# Shaping a minibinder against an Acinetobacter restriction endonuclease

The target is a restriction endonuclease from Acinetobacter, possibly a single domain of this DNA-cutting enzyme.

Target sequence: MNEVYECTDLEDRITLLKNIDNVDTDNYLVDEQKDYHEYESIVSNMFEILGWDTLITPKSGDQGADIIIEKYNMKFVVQCKLYSQPVGNKAVQEVIAAKGFYEAFGAIVVTNNDYTKSARQLAESHSVILLHDSQIFEWNNIFDES

Starting binder, 90 residues: HEESEEEKEDRRQREEIKKRLRRILREAMELFEMSEEYPEDLRELILFVLARLAELGQASVPTLRAKADEAEEKLEEFKALVAEEQARRQ

Computed backbone of the complex, before any changes:
């Protein structure tokens, strides 16, 4: 019962968030803000399950980080983008600024969608890690020795 | 829905690159903890590797292999530089 509840709720929430991106644009702002807040919690929980210390930051346009994660003595700032279109340069610029403000080791963007070519180029030049939310678990497994 | 032989070979090559990048990451993190002279260079190598691991399913195998070659070359360079650093501190 509890195991089914936990797994099903998490997958249902991720699926719901992805499906909302295809809904009527006129209702978009209200649902997007609510779904965005839940998305940050879902992403934070994924990192927590993987053993990272996590902190959801207060909302701030100037700081540019939704989550701070830390493991292996490495702090990363994380920006979450729940978008119906590919993520552009602005998200990368925001997380670069947050890295500086929090004096982080590195910076990560997480999204439900793809990244524009220019966002990928900017991220590469500034060593920003770009993830789809489906990649978090496999990306984390790179720290495991086998 | 059978995976073709080409797809199986592609997946195998990506797994080999993943294992290689994991080793480079581990060794770079060890150098990062040891070195006083090269902390920013080693941080950038670590981040370079972590970013390439995020691209394993997306970038072409030749591109990934070229990037892994680049990371390994930098790793070997800093192994030598950190060894010289350690020797000077003896």
């Amino acid at each position: 019962m509890n195991e089914v509840y936990e797994c099903t709720d998490l997958e249902d929430r991720i699926t719901l968030l992805k499906n909302i991106d295809n809904v009527d644009t006129d209702n978009y702002l209200v649902d997007e803000q609510k779904d965005y807040h839940e998305y940050e919690s879902i992403v934070s929980n994924m990192f927590e399950i993987l053993g990272w210390d996590t902190l959801i930051t207060p909302k701030s346009g100037d700081q540019g980080a939704d989550i701070i994660i830390e493991k292996y003595n490495m702090k990363f700032v994380v920006q979450c983008k729940l978008y119906s279109q590919p993520v552009g340069n602005k998200a990368v610029q925001e997380v670069i600024a947050a890295k500086g403000f929090y004096e982080a080791f590195g910076a990560i963007v997480v999204t439900n969608n793809d990244y524009t070519k220019s966002a990928r180029q900017l991220a590469e030049s500034h060593s920003v890690i770009l993830l789809h939310d489906s990649q978090i678990f496999e990306w984390n497994n790179i720290f495991d020795e086998s | 829905h059978e995976e073709s032989e080409e797809e199986k070979e592609d997946r195998r090559q990506r797994e080999e690159i993943k294992k290689r990048l994991r080793r480079i990451l581990r060794e770079a993190m060890e150098l990062f903890e040891m070195s006083e002279e090269y902390p920013e260079d080693l941080r950038e190598l670590i981040l370079f590797v972590l970013a390439r691991l995020a691209e394993l399913g997306q970038a072409s195998v030749p591109t990934l292999r070229a990037k892994a070659d680049e990371a390994e070359e930098k790793l070997e360079e800093f192994k030598a530089l950190v060894a010289e650093e350690q020797a000077r501190r003896q």

The site combines the target's hydrophobic F76, F105, I129, W139, I142 and F143 with its charged K99, R120, E124 and E138. The binder meets it mainly through helices 1 and 2. Nothing here is measured in a lab: structures and outcomes alike are computed.

Each variant is built from, and compared with, the best design so far, the incumbent. Residues named below belong to the binder up to number 70 and to the target from 72 onward.

## The polar rim and helix 2

Problem: Compared with the incumbent, does R22V/Q58D/K67N improve predicted binding?

Solution: No, it declines sharply. V22 still touches target I142, but neighboring L25 loses I142 and F143. D58 gives up glutamine's hydrogen bond to target R120, and N67 loses lysine's salt bridge to E124. Any of these losses could contribute. The starting design remains the incumbent.

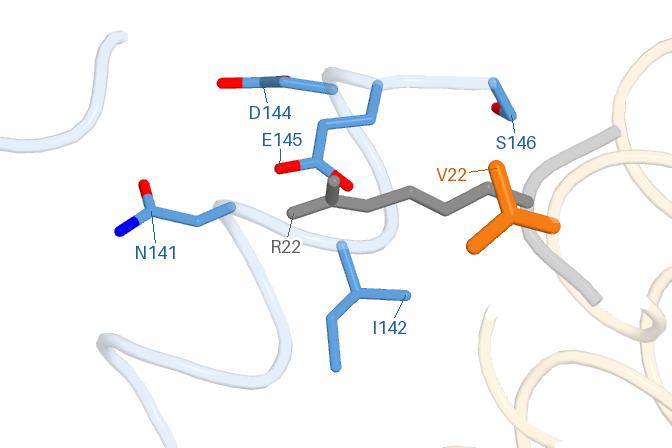
R22V near target I142 and S146, with the old side chain gray, the new one orange and target residues blue. Each close-up shows one of several predicted models, with close polar atoms joined by dashes; some don't hold up in repeat predictions, and the text doesn't count them.

Problem: Does the L47M/K67E variant hold the target more tightly?

Solution: Seemingly not; its predicted grip stays similar, and the incumbent stands. Methionine, flexible and nonpolar, keeps leucine's contacts with target F76, F105 and G106, trading S127 for I129. E67 puts a like charge beside target E124, but binder R52 now pairs with that glutamate, perhaps compensating.

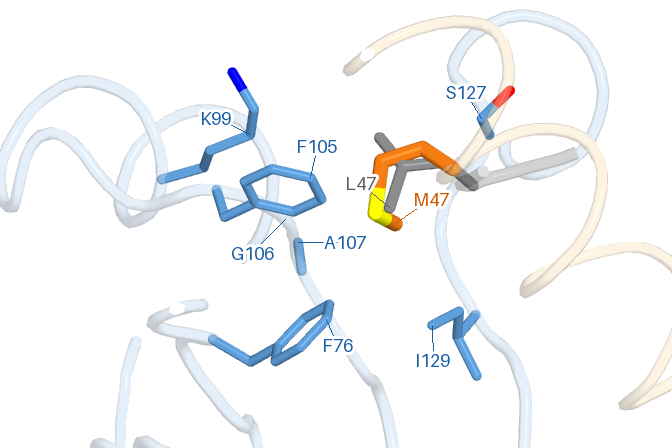
L47M among target F76, F105, G106, S127 and I129.

Problem: Is R22H/L47H worth synthesizing for tighter binding?

Solution: No, it is predicted to bind far worse, and it cannot be placed reliably on the target. R22 lay against target I142, and L47 against F76 and F105. A polar ring may suit that second spot poorly, though there are no trustworthy new contacts to show it.

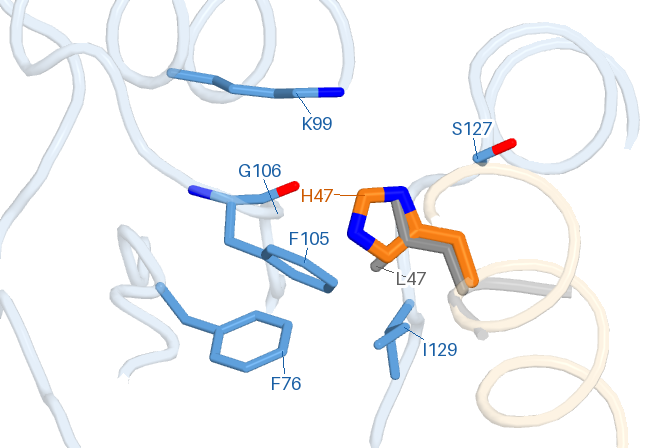
L47H, laid onto the incumbent's pose, near target F76, F105 and I129.

Problem: Is binding lower or higher after L47D/L50F/A54K?

Solution: Much lower by prediction, again without a dependable pose. In the incumbent, L50 nestles among target F76, I129, W139, I142 and F143, while A54 makes a backbone hydrogen bond with Q135. Burying a charge at 47 is plausibly costly, as is crowding 50 and 54.

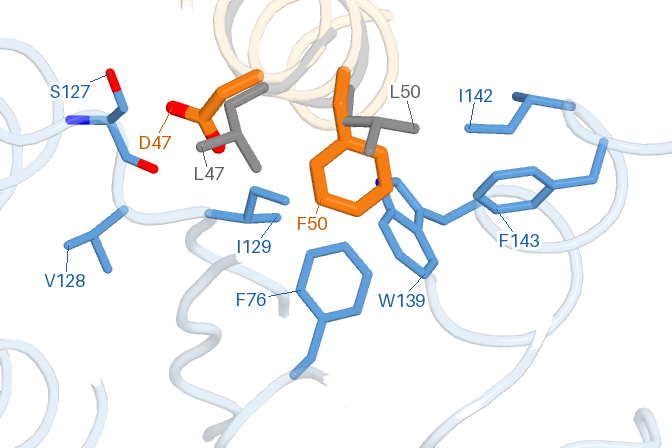
L50F and L47D, laid onto the incumbent's pose, near target F76, I129, W139 and F143.

## Around the target's aromatic residues

Problem: Where does R43M/I46M/Q58M belong: stronger binder, weaker binder or no change?

Solution: Weaker binder, by a wide computed margin. M43 and M46 still touch target F105, and R43's repulsion with K99 is gone. However, M58 cannot keep the hydrogen bond to R120, and binder L25, M29 and F32 lose target F143, Y72 and F105 respectively. Helix 1 appears less well seated.

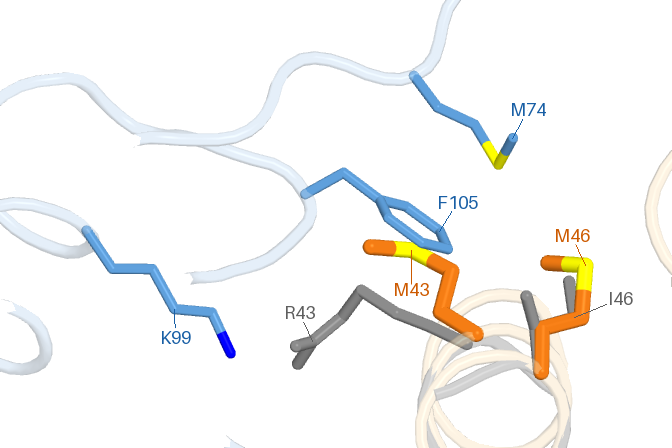
R43M and I46M near target K99 and F105.

Problem: Does L47Y/L53F/K67Y improve on the incumbent?

Solution: No, predicted binding falls steeply. Y47 gains hydrogen bonds to the target backbone at A107 and S127 but leaves F105. F53 adds W139, and Y67 replaces the E124 salt bridge with a hydrogen bond. A54 loses its bond to Q135, so the larger rings may gain contacts at the expense of fit.

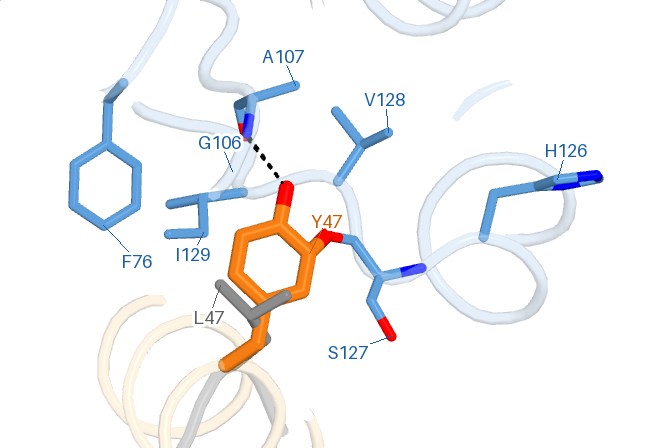
L47Y near target F76, A107, S127 and I129.

Problem: Does R22M/L50I hold on more tightly?

Solution: Seemingly not; the modelled grip loosens greatly. M22 keeps target I142 and adds E145, but lacks a positive charge for this acidic tail. I50 loses target F76 and the backbone hydrogen bond to W139. Isoleucine branches closer to the backbone than leucine and may fill the pocket differently.

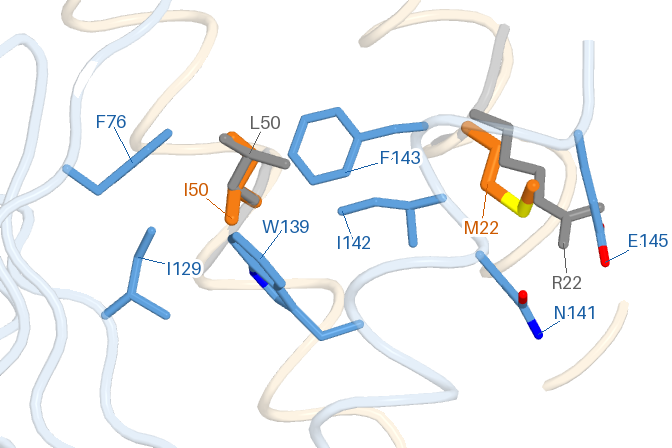
L50I and R22M near target F76, W139, I142 and E145.

## The outer surface and the flanks

Problem: Would R12K/P39Y be worth making for a tighter binder?

Solution: Probably not; predicted binding looks unchanged. Neither position, in helix 1 or helix 2, touches the target consistently before or after. The starting design stays.

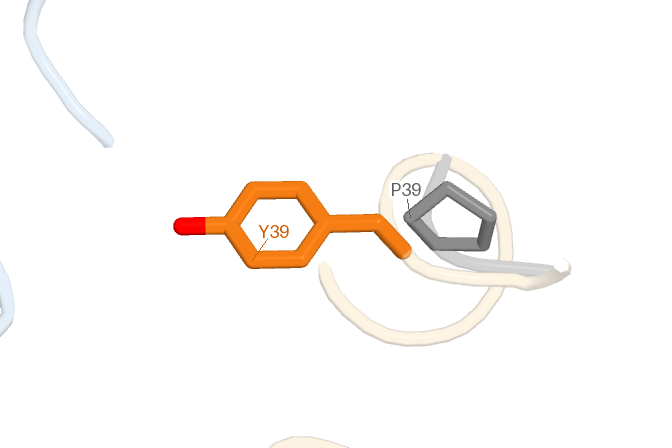
P39Y, with no target residue close enough to draw.

Problem: Does R22L/R43T lower or raise binding?

Solution: It lowers predicted binding considerably. L22 keeps target I142, and T43 keeps F105 while ending the repulsion with K99. Yet binder L25 loses F143 and M29 loses Y72. All four variants replacing R22 have fared badly, which suggests that arginine matters, although each carries other mutations.

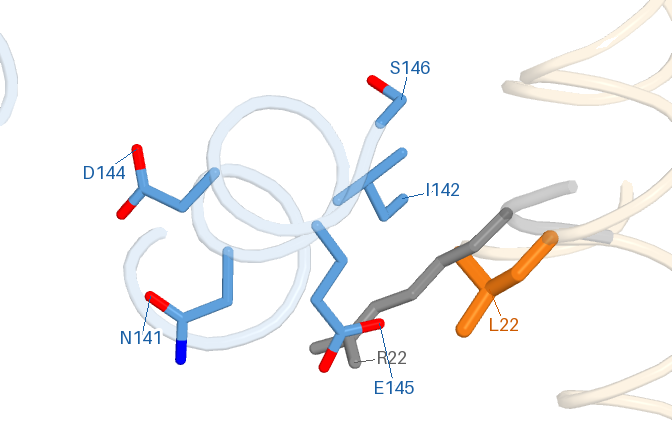
R22L beside target I142, D144 and E145.

Problem: Is K18F/A54G a stronger binder, a weaker one or no different?

Solution: Stronger, as predicted, and it becomes the incumbent. F18 exchanges a salt bridge with target E138 for packing on N141 and I142. G54 retains the backbone bond to Q135, and losing a methyl group may let helix 2 settle closer. Binder L53 now reaches W139, R52 pairs with E124, and R22 bonds to the backbone of D144. Neither mutation can be credited alone.

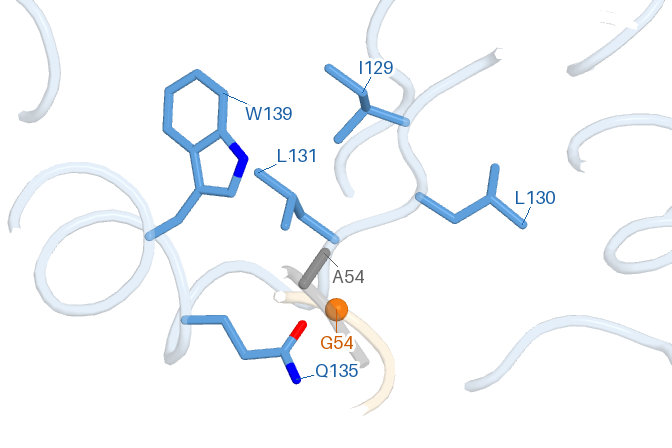
A54G near target L131, Q135 and W139.

Problem: Against the new incumbent, does F32Y/R43Q/L53A improve binding?

Solution: Yes, predicted binding improves, and these mutations are carried forward too. Y32 stays on target F105. Q43 preserves arginine's packing and backbone hydrogen bond there without repelling K99. That combination may help, since methionine and threonine also removed the charge but made no such bond. A53 keeps I142 and releases W139, R22's backbone bond moves from D144 to S146, and R52's salt bridge disappears. The individual contributions remain unresolved.

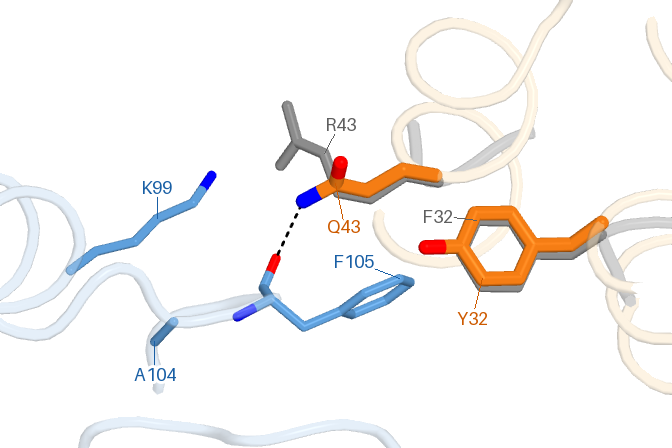
R43Q and F32Y near target K99, A104 and F105.

## The central pocket and its surroundings

Problem: Does E44Q/L50H/Q58R grip the target more firmly?

Solution: Seemingly not; the predicted grip is far looser. Q44 keeps the hydrogen bond to target S127. H50, however, brings polarity into a hydrophobic pocket and loses F76, while R58 turns a hydrogen bond with R120 into a meeting of like charges. Both are plausible penalties.

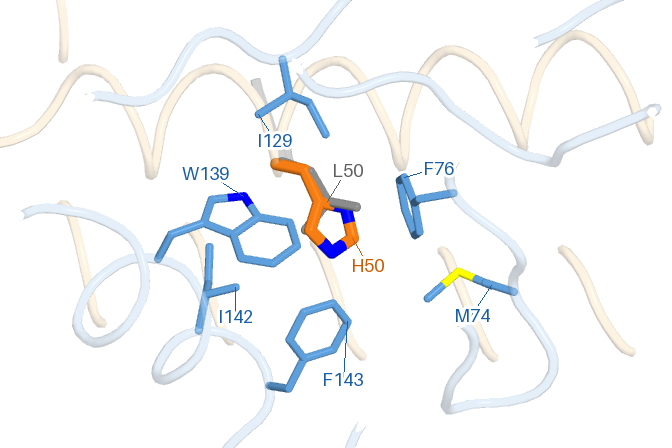
L50H among target F76, I129, W139 and F143.

Problem: If the goal is tighter binding, is L25I/R52E worth synthesizing?

Solution: Probably not; computed binding is about level, so the incumbent stays. I25 holds target I142 but loses F143. R52 only grazed E124, and E52 has no lasting partner. Binder R22 loses two backbone bonds, while a new salt bridge from binder E55 to target R120 may offset the losses.

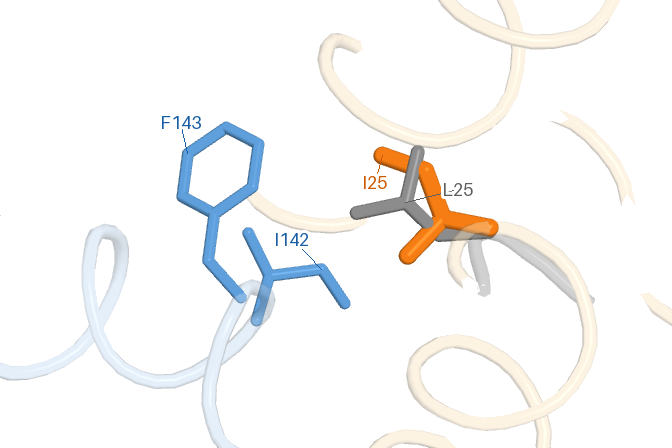
L25I beside target I142 and F143.

Problem: After L21Y/L50P/K67P, is binding lower or higher?

Solution: Lower, by prediction. Y21 merely brushes target I142, as leucine did. P50 loses F76, and P67 loses the E124 salt bridge, though R52 takes it up. Proline may also distort both helices. The contacts do not explain why this decline is milder than in the other variants at 50.

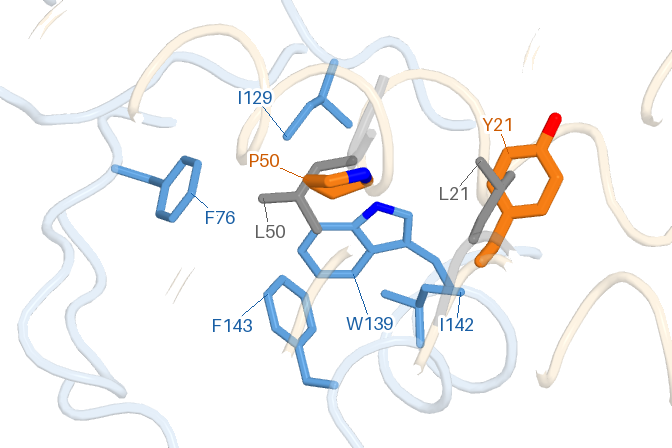
L50P and L21Y near target F76, W139 and I142.

## Helix surfaces and the target's last helix

Problem: Which bin takes E27Q/E70Q: stronger, weaker or no change?

Solution: No change is predicted, and the incumbent stands. Two negative charges vanish from helices 1 and 3, but neither position has a steady target partner in either form.

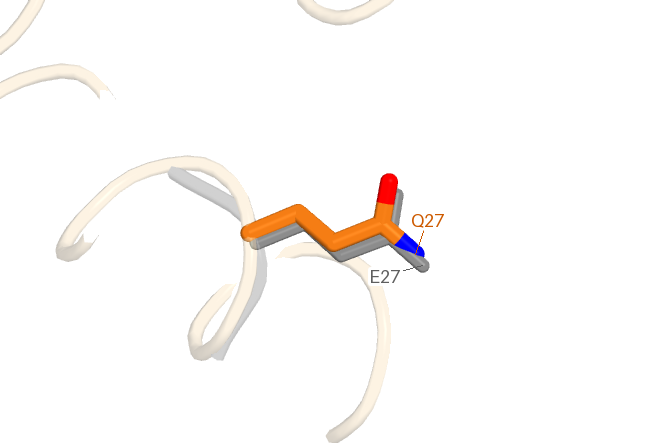
E27Q, with no target residue near enough to show.

Problem: Does F18K/G54A bind better than the incumbent?

Solution: No, predicted binding is on a par, so F18 and G54 stay. K18 regains the salt bridge to target E138 and hydrogen-bonds to N141, while A54 keeps the Q135 bond. Reversing a formerly helpful pair thus has no clear cost, suggesting that its benefit depends on the other residues present.

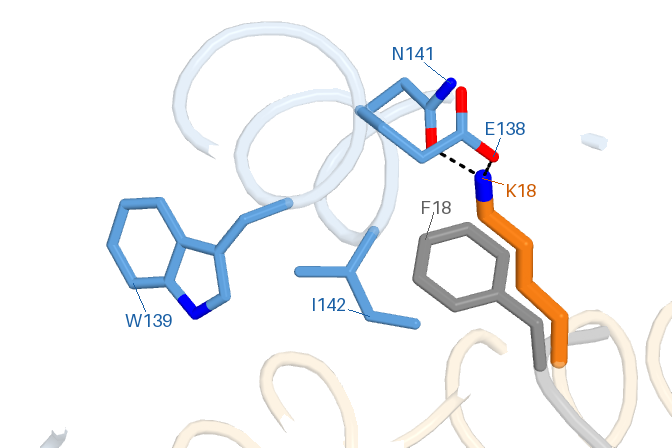
F18K near target E138, N141 and I142.

Problem: Does I46W/A53Y/G54W hold on more tightly?

Solution: Seemingly not; its modelled grip weakens greatly. W46 loses target F105, and Y53 touches only I142, as alanine did. W54 lies against Q135, E138 and W139 but lacks the backbone bond. Binder F18 also leaves N141 and I142, suggesting that the added bulk pushes helix 1 away.

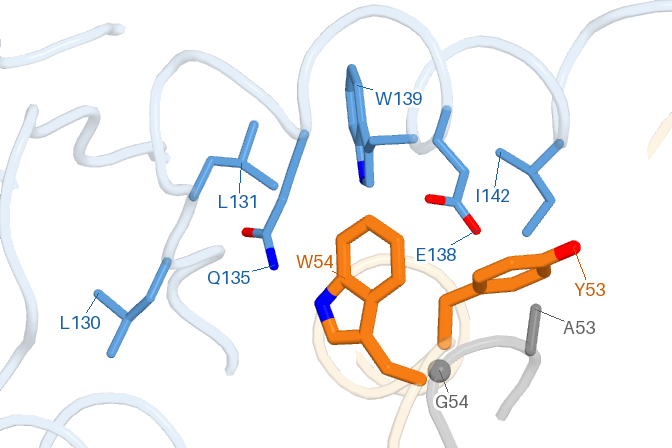
G54W and A53Y, with the old binder laid onto the new pose, near target Q135, E138, W139 and I142.

## The whole interface

The best design carries K18F, F32Y, R43Q, L53A and A54G. It is predicted to bind better than the start, with a confidently modelled interface.

Final sequence: HEESEEEKEDRRQREEIFKRLRRILREAMELYEMSEEYPEDLQELILFVLARAGELGQASVPTLRAKADEAEEKLEEFKALVAEEQARRQ

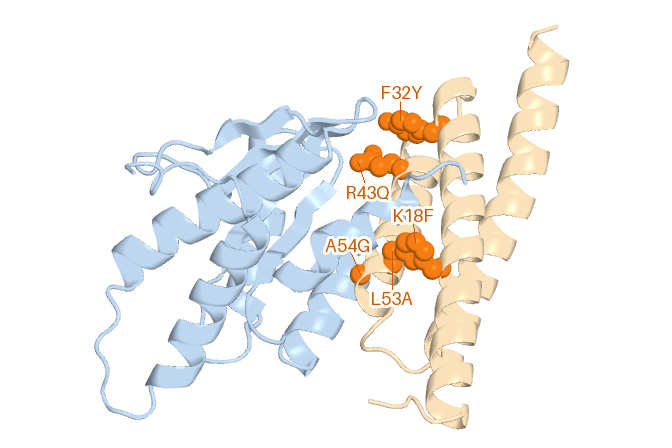
The final complex, with the target pale blue, the binder pale orange and side chains that differ from the start as orange spheres.

Most mutations come in groups, so the preferences below are inferences. The predictions favor a nonpolar core on helix 2: leucine at 50 against target F76, I129, W139 and F143, and leucine or methionine at 47 against F76 and F105. Around F105 they favor I46, an aromatic residue at 32 and a neutral hydrogen-bonding glutamine at 43.

On helix 1, they favor R22 bonding to the target's C-terminal backbone, with nonpolar residues at 25 and 29 covering I142, F143 and Y72. Position 18 accepts phenylalanine or lysine. Positions 53 and 54 do best small, and Q58 suits target R120, while K67's salt bridge appears replaceable.

The predictions disfavor polar, charged or aromatic side chains at 47 and 50, bulk at 46, 53 and 54, proline within the helices, and a positive charge facing R120.